Designing a minibinder against a Marinobacter phosphohydrolase

The target is a phosphohydrolase from Marinobacter.

Target sequence: MGYSAQRTEISTHSGRYVDLANPQPESFLIEDIARGLSNTCRFGGQCSQFYSVAQHSVLVSHLVPKQHQMAALLHDGSEGYAPDLQTPLKAMLPEFKAIEERVQAAIFKRFGLPYPMDASIKEADQKALATERRDLTPWGEDYWPLLGDVKPLPFKITAMNPQEAFSAFMDRFYELADTLIFDNQSRIGYA

Starting binder sequence: ARFTLPFLTKEDFDAAIEFFEGFYDFEYDPDTGTYVYRSDDLEIFAYYDKKDKEYVFEFRRRRR

All structures and binding outcomes described here are computed predictions, not measurements.

The first candidate carries F59L, and with it installed the binder is predicted to prove far inferior to its parent, the starting design. Binder F59 sits on the fifth strand and rests against target H62. With leucine there, the binder cannot be placed reliably on the target. Leucine is still hydrophobic, so the likely loss is the size and flat face of the aromatic ring.

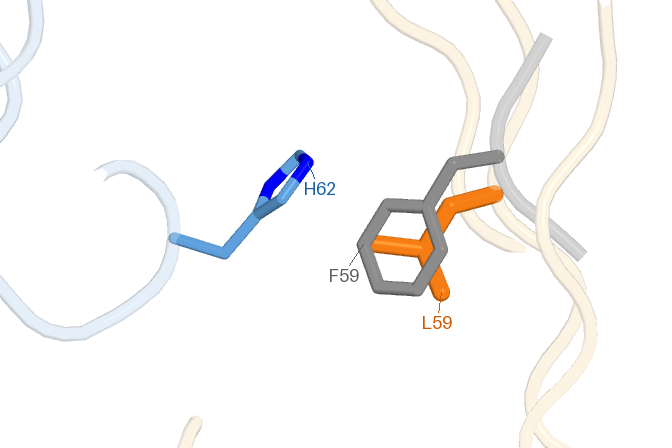
F59L beside target H62, with the old side chain in gray, the new one in orange and target residues in blue. These views use one predicted model apiece and draw its polar contacts as dashes; the text counts only contacts that most of the models share.

With L42I and R63M included, the binder is expected to underperform the parent. Binder position 42, on the fourth strand, meets target E175 as either isomer, and loop position 63 makes no lasting contact before or after. Elsewhere, binder R61 loses its salt bridge to target D178. That may explain the decline, but it cannot be pinned on either substitution.

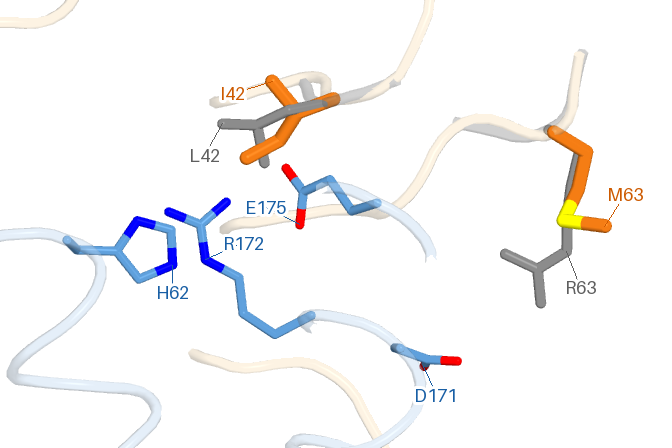
L42I and R63M, with target H62, D171, R172 and E175.

When introduced into the parent, Y37R is predicted to impair binding severely. Binder Y37, on the third strand, hydrogen bonds to target K66, whereas the arginine candidate has no dependable bound structure. A tyrosine hydroxyl can accept a hydrogen bond from lysine. Arginine cannot, and its positive charge probably repels this partner.

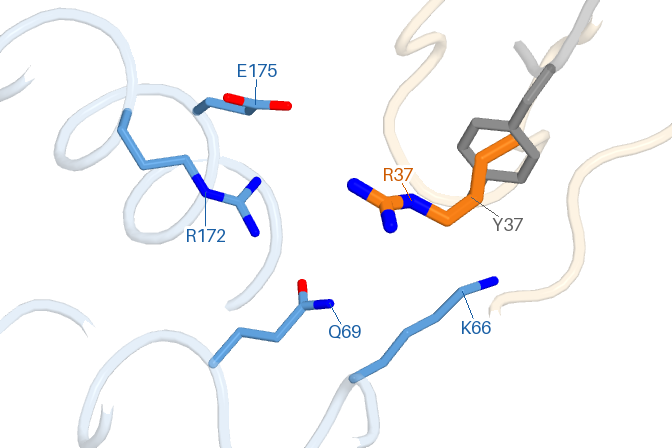
Y37R laid onto the parent's pose, with target K66, Q69, R172 and E175.

With Y24D installed, the candidate is predicted to be a much poorer binder. Y24, in a binder loop, hydrogen bonds to target H62 and Q69 while leaning on K66. The aspartate version finds no convincing placement. An acid near a lysine might look attractive, but aspartate is probably too short to reach the tyrosine's partners, and it offers no ring surface.

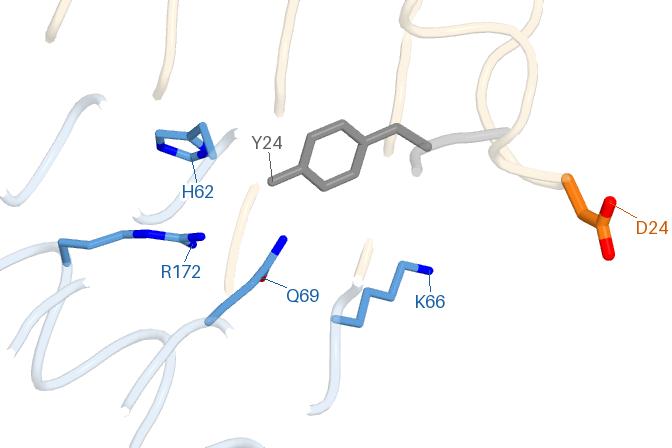
Y24D laid onto the parent's pose, with target H62, K66, Q69 and R172.

As long as D12E is included, the binder is expected to outbind the parent. On the binder's first helix, D12 touches target P154, while the longer glutamate reaches F155. The neighbouring binder loop also shifts. The backbone hydrogen bond to target K156 passes from P6 to F7, F7 leaves target P154, and both P6 and F7 settle against target T158. The extra methylene seems to allow a better alignment of the two loops. This candidate becomes the parent.

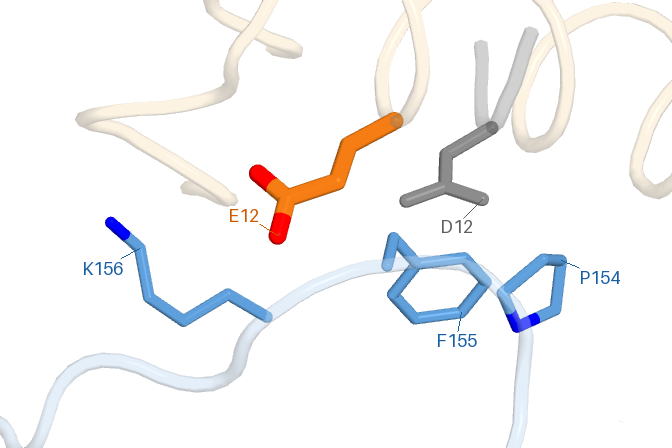
D12E, with target P154, F155 and K156.

Introduced together, L8F and A15L sharply reduce predicted binding. Binder loop position 8 still touches target K156, and helix position 15 still touches target P154. However, the binder loop slips back, with P6 again bonding to the K156 backbone and the T158 contacts gone. Added bulk may crowd out the newer alignment, though the effects of the two substitutions cannot be separated.

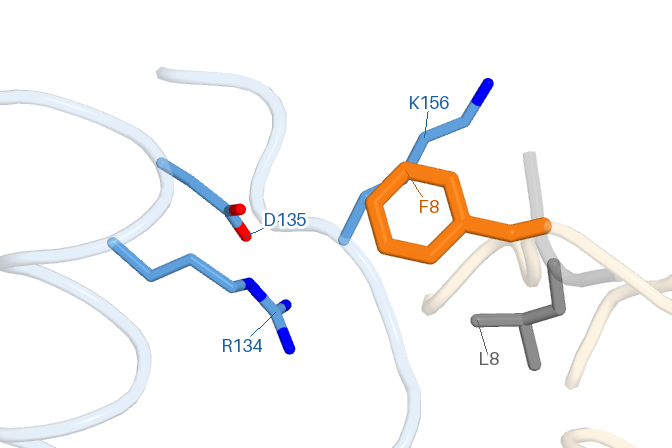
L8F, with the parent laid onto the new pose, and target R134, D135 and K156.

With F19M and R64I installed, the binder is predicted to prove far inferior. Binder F19, on the first helix, lies against a hydrophobic patch of target L63, L153 and F155, which methionine only grazes. At the binder's end, R64 touches target F182, a contact isoleucine does not keep. The loop around binder P6 also returns to its earlier alignment. Any of these changes could contribute.

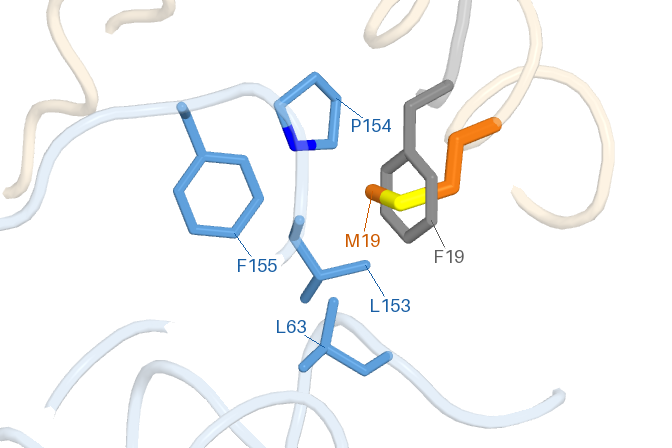
F19M, with target L63, L153, P154 and F155.

A binder that includes L8A is expected to underperform the parent. Binder L8 rests against target K156, and alanine is too small to maintain that contact. Once more, binder P6 takes over the backbone hydrogen bond from F7, and both leave target T158. Since this substitution stands alone, it suggests that the leucine helps hold the loop in place.

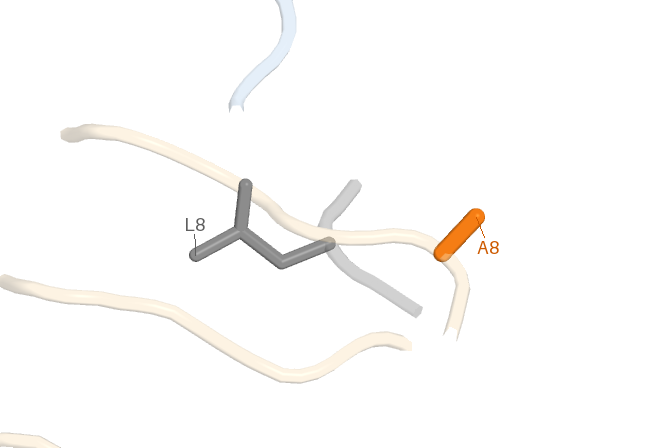
L8A, with the parent laid onto the new pose and no target residue near enough to be drawn.

When introduced together, A1G and A16S are predicted to improve binding. Binder A1 simply touches target E164, whereas G1 hydrogen bonds through its backbone to the backbone of target S167 and to D171, perhaps helped by glycine's flexibility. On the first helix, S16 keeps alanine's contact with target F155 and adds a hydrogen bond to its backbone. Binder E12 also gains a salt bridge to target K156, and binder L42 reaches target H62. Either substitution could account for the gain, and both are carried into the new parent.

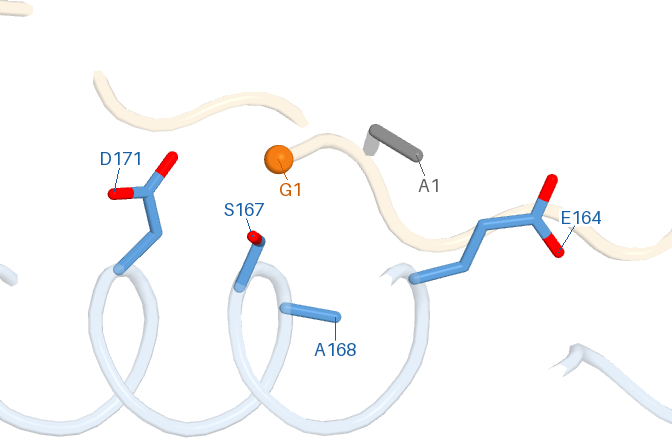
A1G, with target E164, S167, A168 and D171.

With R2P, F3L and P6T installed, the candidate is predicted to be a far weaker binder. Binder position 2 only brushes the target in either form. On the first strand, F3 spans target V58, L59 and H62, but the smaller leucine retains only V58. Binder T6 gives up proline's contact with target T158 and takes the K156 backbone bond from F7, while G1 loses its bond to target D171. With so much changing, no single cause stands out.

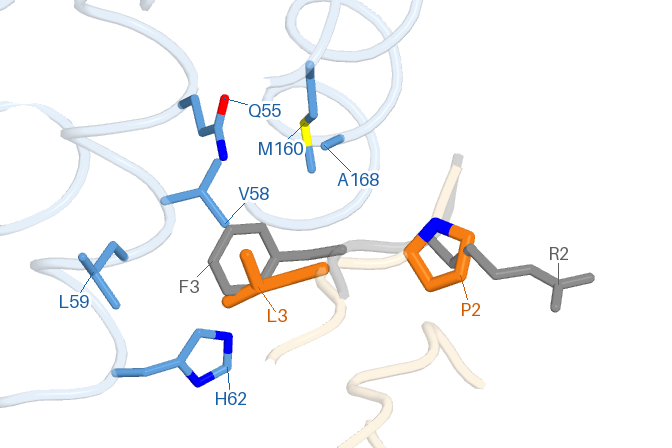
F3L and R2P, with target Q55, V58, L59, H62, M160 and A168.

When E12A, F20M and F23I are all included, the binder is expected to fall far behind the parent. All three lie on the binder's first helix. Alanine cannot form the salt bridge to target K156 and touches P154 instead. Methionine gives up the contact of F20 with target F155 and merely skims H62, while isoleucine preserves the contacts of F23 with target L63 and V64. The F7 backbone bond also disappears. The lost contacts point toward positions 12 and 20, but this is an inference.

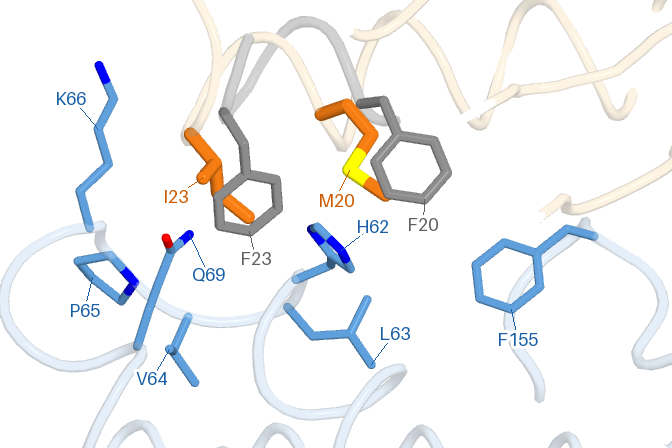
F23I and F20M, with target H62, L63, V64, P65, K66, Q69 and F155.

Introducing F23Y, Y24I and L42D is predicted to impair binding greatly. In the parent, F23 covers target L63 and V64, Y24 hydrogen bonds to target H62 and Q69, and L42 touches target H62 and E175. The candidate yields no trustworthy complex, so its contacts cannot be read. Isoleucine lacks the hydroxyl of Y24, and D42 would put an acid beside the acidic E175. Both are plausible liabilities, and the effect of F23Y itself stays unknown.

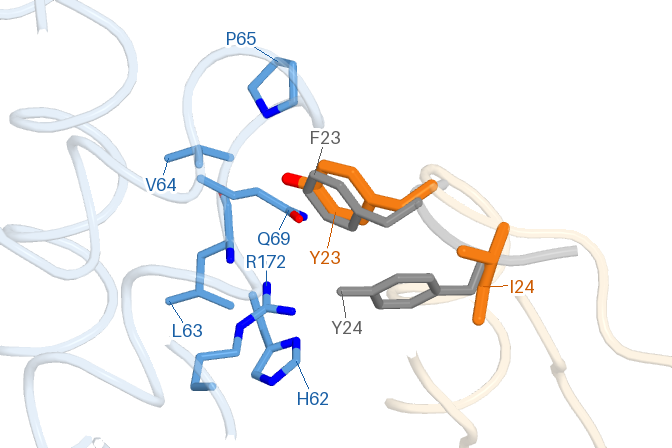
F23Y and Y24I laid onto the parent's pose, with target H62, L63, V64, P65, Q69 and R172.

With P6T installed alone, the binder is predicted to prove much inferior. Binder P6 lies against target T158, whereas threonine bonds backbone to backbone with target K156. Binder F7 loses its own bond to K156, and L8 loses contact with target F155 and K156. Proline restricts the backbone and has no amide hydrogen to donate, which may favor the parent's alignment. P6T is thus enough for a large loss, leaving the earlier R2P and F3L unjudged.

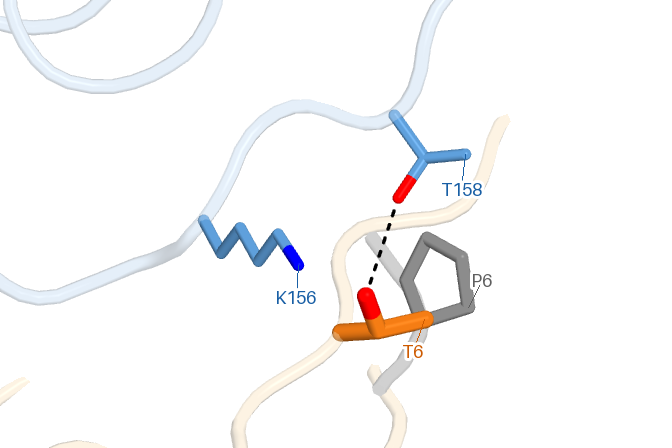
P6T, with target K156 and T158.

With S39Y, D41S and K53G included, the binder is expected to outbind the parent. Binder S39, on the third strand, has no persistent contact, but tyrosine reaches target K66, T179, F182 and D183 and hydrogen bonds to D183. In the adjoining binder loop, D41 hydrogen bonds to target T179 but sits close to the like charge of D178. Serine gives up the T179 bonds and hydrogen bonds to D178 instead. Position 53, on the fifth strand, stays out of the interface, and binder R64 leaves target F182. New aromatic contact and reduced repulsion are both plausible benefits, though neither is isolated. All three substitutions pass to the new parent.

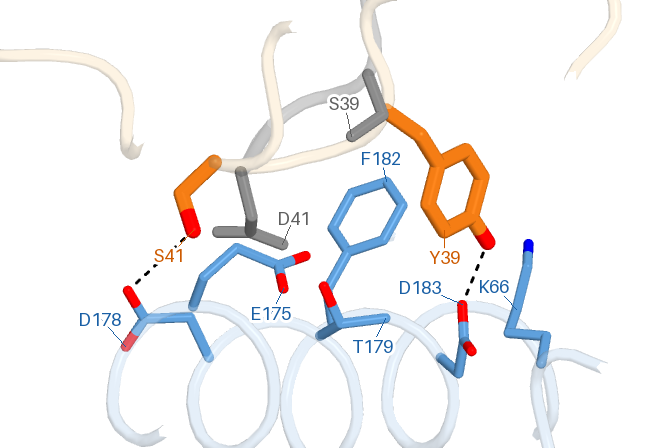
D41S and S39Y, with target K66, E175, D178, T179, F182 and D183.

When introduced into this parent, L8I, E12P and F23E are predicted to weaken binding drastically. Binder L8 contacts target F155 and K156, E12 pairs with K156, and F23 now covers target L63, V64 and P65. No reliable bound arrangement emerges for the candidate. Proline removes the salt bridge and may disturb the helix, while glutamate brings charge to a nonpolar surface. The milder L8I cannot be assessed in this company.

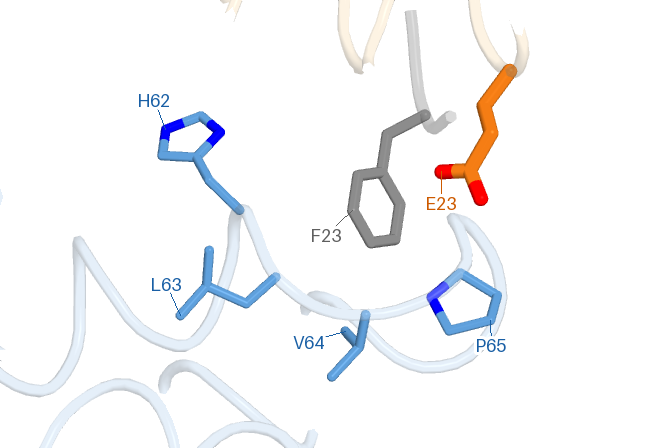
F23E laid onto the parent's pose, with target H62, L63, V64 and P65.

With P6T installed in the current parent, the result is again predicted to be a far poorer binder. Threonine trades the contact with target T158 for a backbone bond to K156, and binder F7 lets go of both residues. Binder F20 gains contact with target H62 and L63, evidently without compensating. The repeat strengthens the case for proline here.

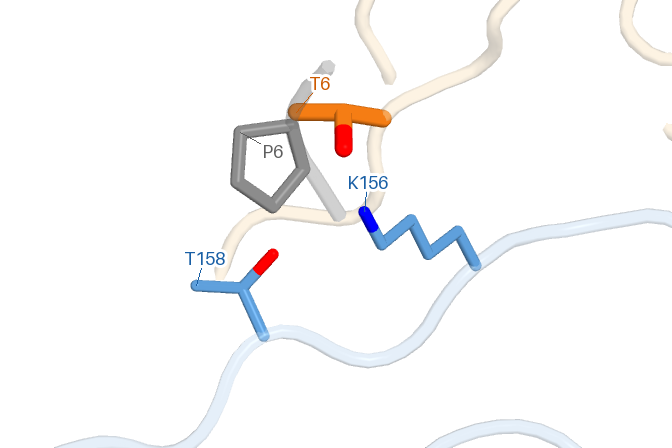
P6T in the updated parent, with target K156 and T158.

As long as F19V and R60Q are included, the binder is expected to track the parent closely. Binder V19 keeps target L153 and adds P154, but loses L63 and F155. Q60, on the fifth strand, just brushes target E175, where arginine made no lasting contact. Elsewhere, binder Y24 gains a hydrogen bond to target R172, and F7 leaves T158 but keeps its backbone bond. Gains and losses may cancel. Position 19 apparently need not be aromatic, which cautions against blaming the earlier F19M result on the missing ring. The parent is retained.

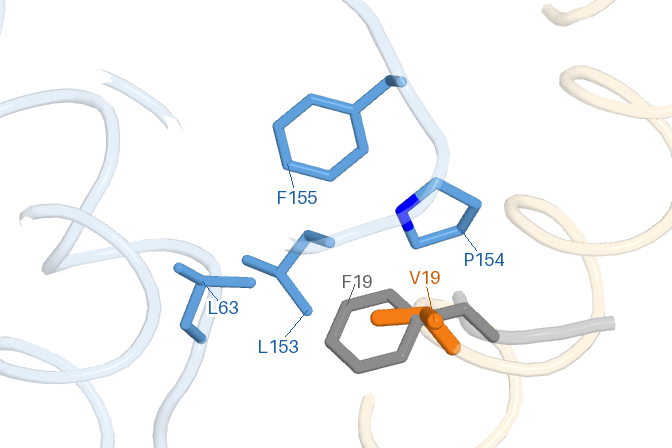
F19V, with target L63, L153, P154 and F155.

The best design overall carries A1G, D12E, A16S, S39Y, D41S and K53G. It is predicted to bind far better than the starting design, and its interface is modelled with confidence.

Final binder sequence: GRFTLPFLTKEEFDASIEFFEGFYDFEYDPDTGTYVYRYDSLEIFAYYDKKDGEYVFEFRRRRR

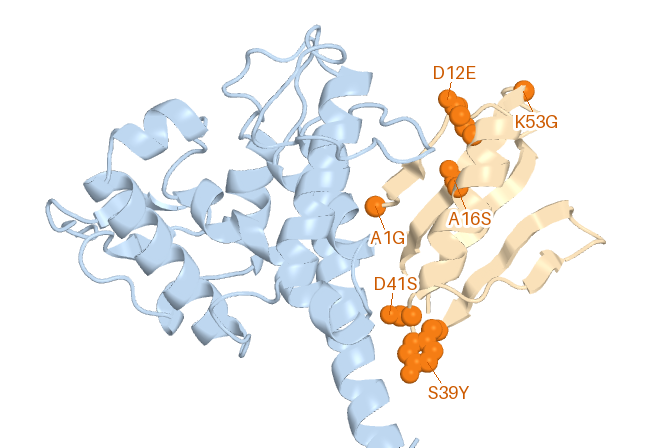
The final complex, with the target in pale blue, the binder in pale orange and the side chains that differ from the start as orange spheres.

The predictions favor a binder that covers the target surface from V58 to Q69 with large, mostly aromatic side chains. Binder F59 against target H62, and Y24 bonding to H62 and Q69, have direct support from single substitutions. Binder F3, F23 and F20 cover nonpolar surface here and at target F155, although they were changed only in combinations. Position 19 appears able to take a smaller hydrophobic residue.

Along the target loop from P154 to T158, the predictions favor proline at binder position 6, leucine at 8 and glutamate at 12, with a small residue at 15 and serine at 16 less firmly supported. The feature to preserve is the backbone bond from binder F7 to target K156, since every candidate that passes it back to position 6 fares worse.

Along the target stretch from S167 to D183, which is rich in acids, the favored design offers the backbone of G1, the positive charge of R61, and hydroxyls from Y39 and S41. The predictions argue against arginine at binder position 37 near target K66, shortening position 8 or 24, and removing the ring at 59 or the proline at 6. More tentatively, they discourage acids facing target E175, D178 or the nonpolar patch around L63.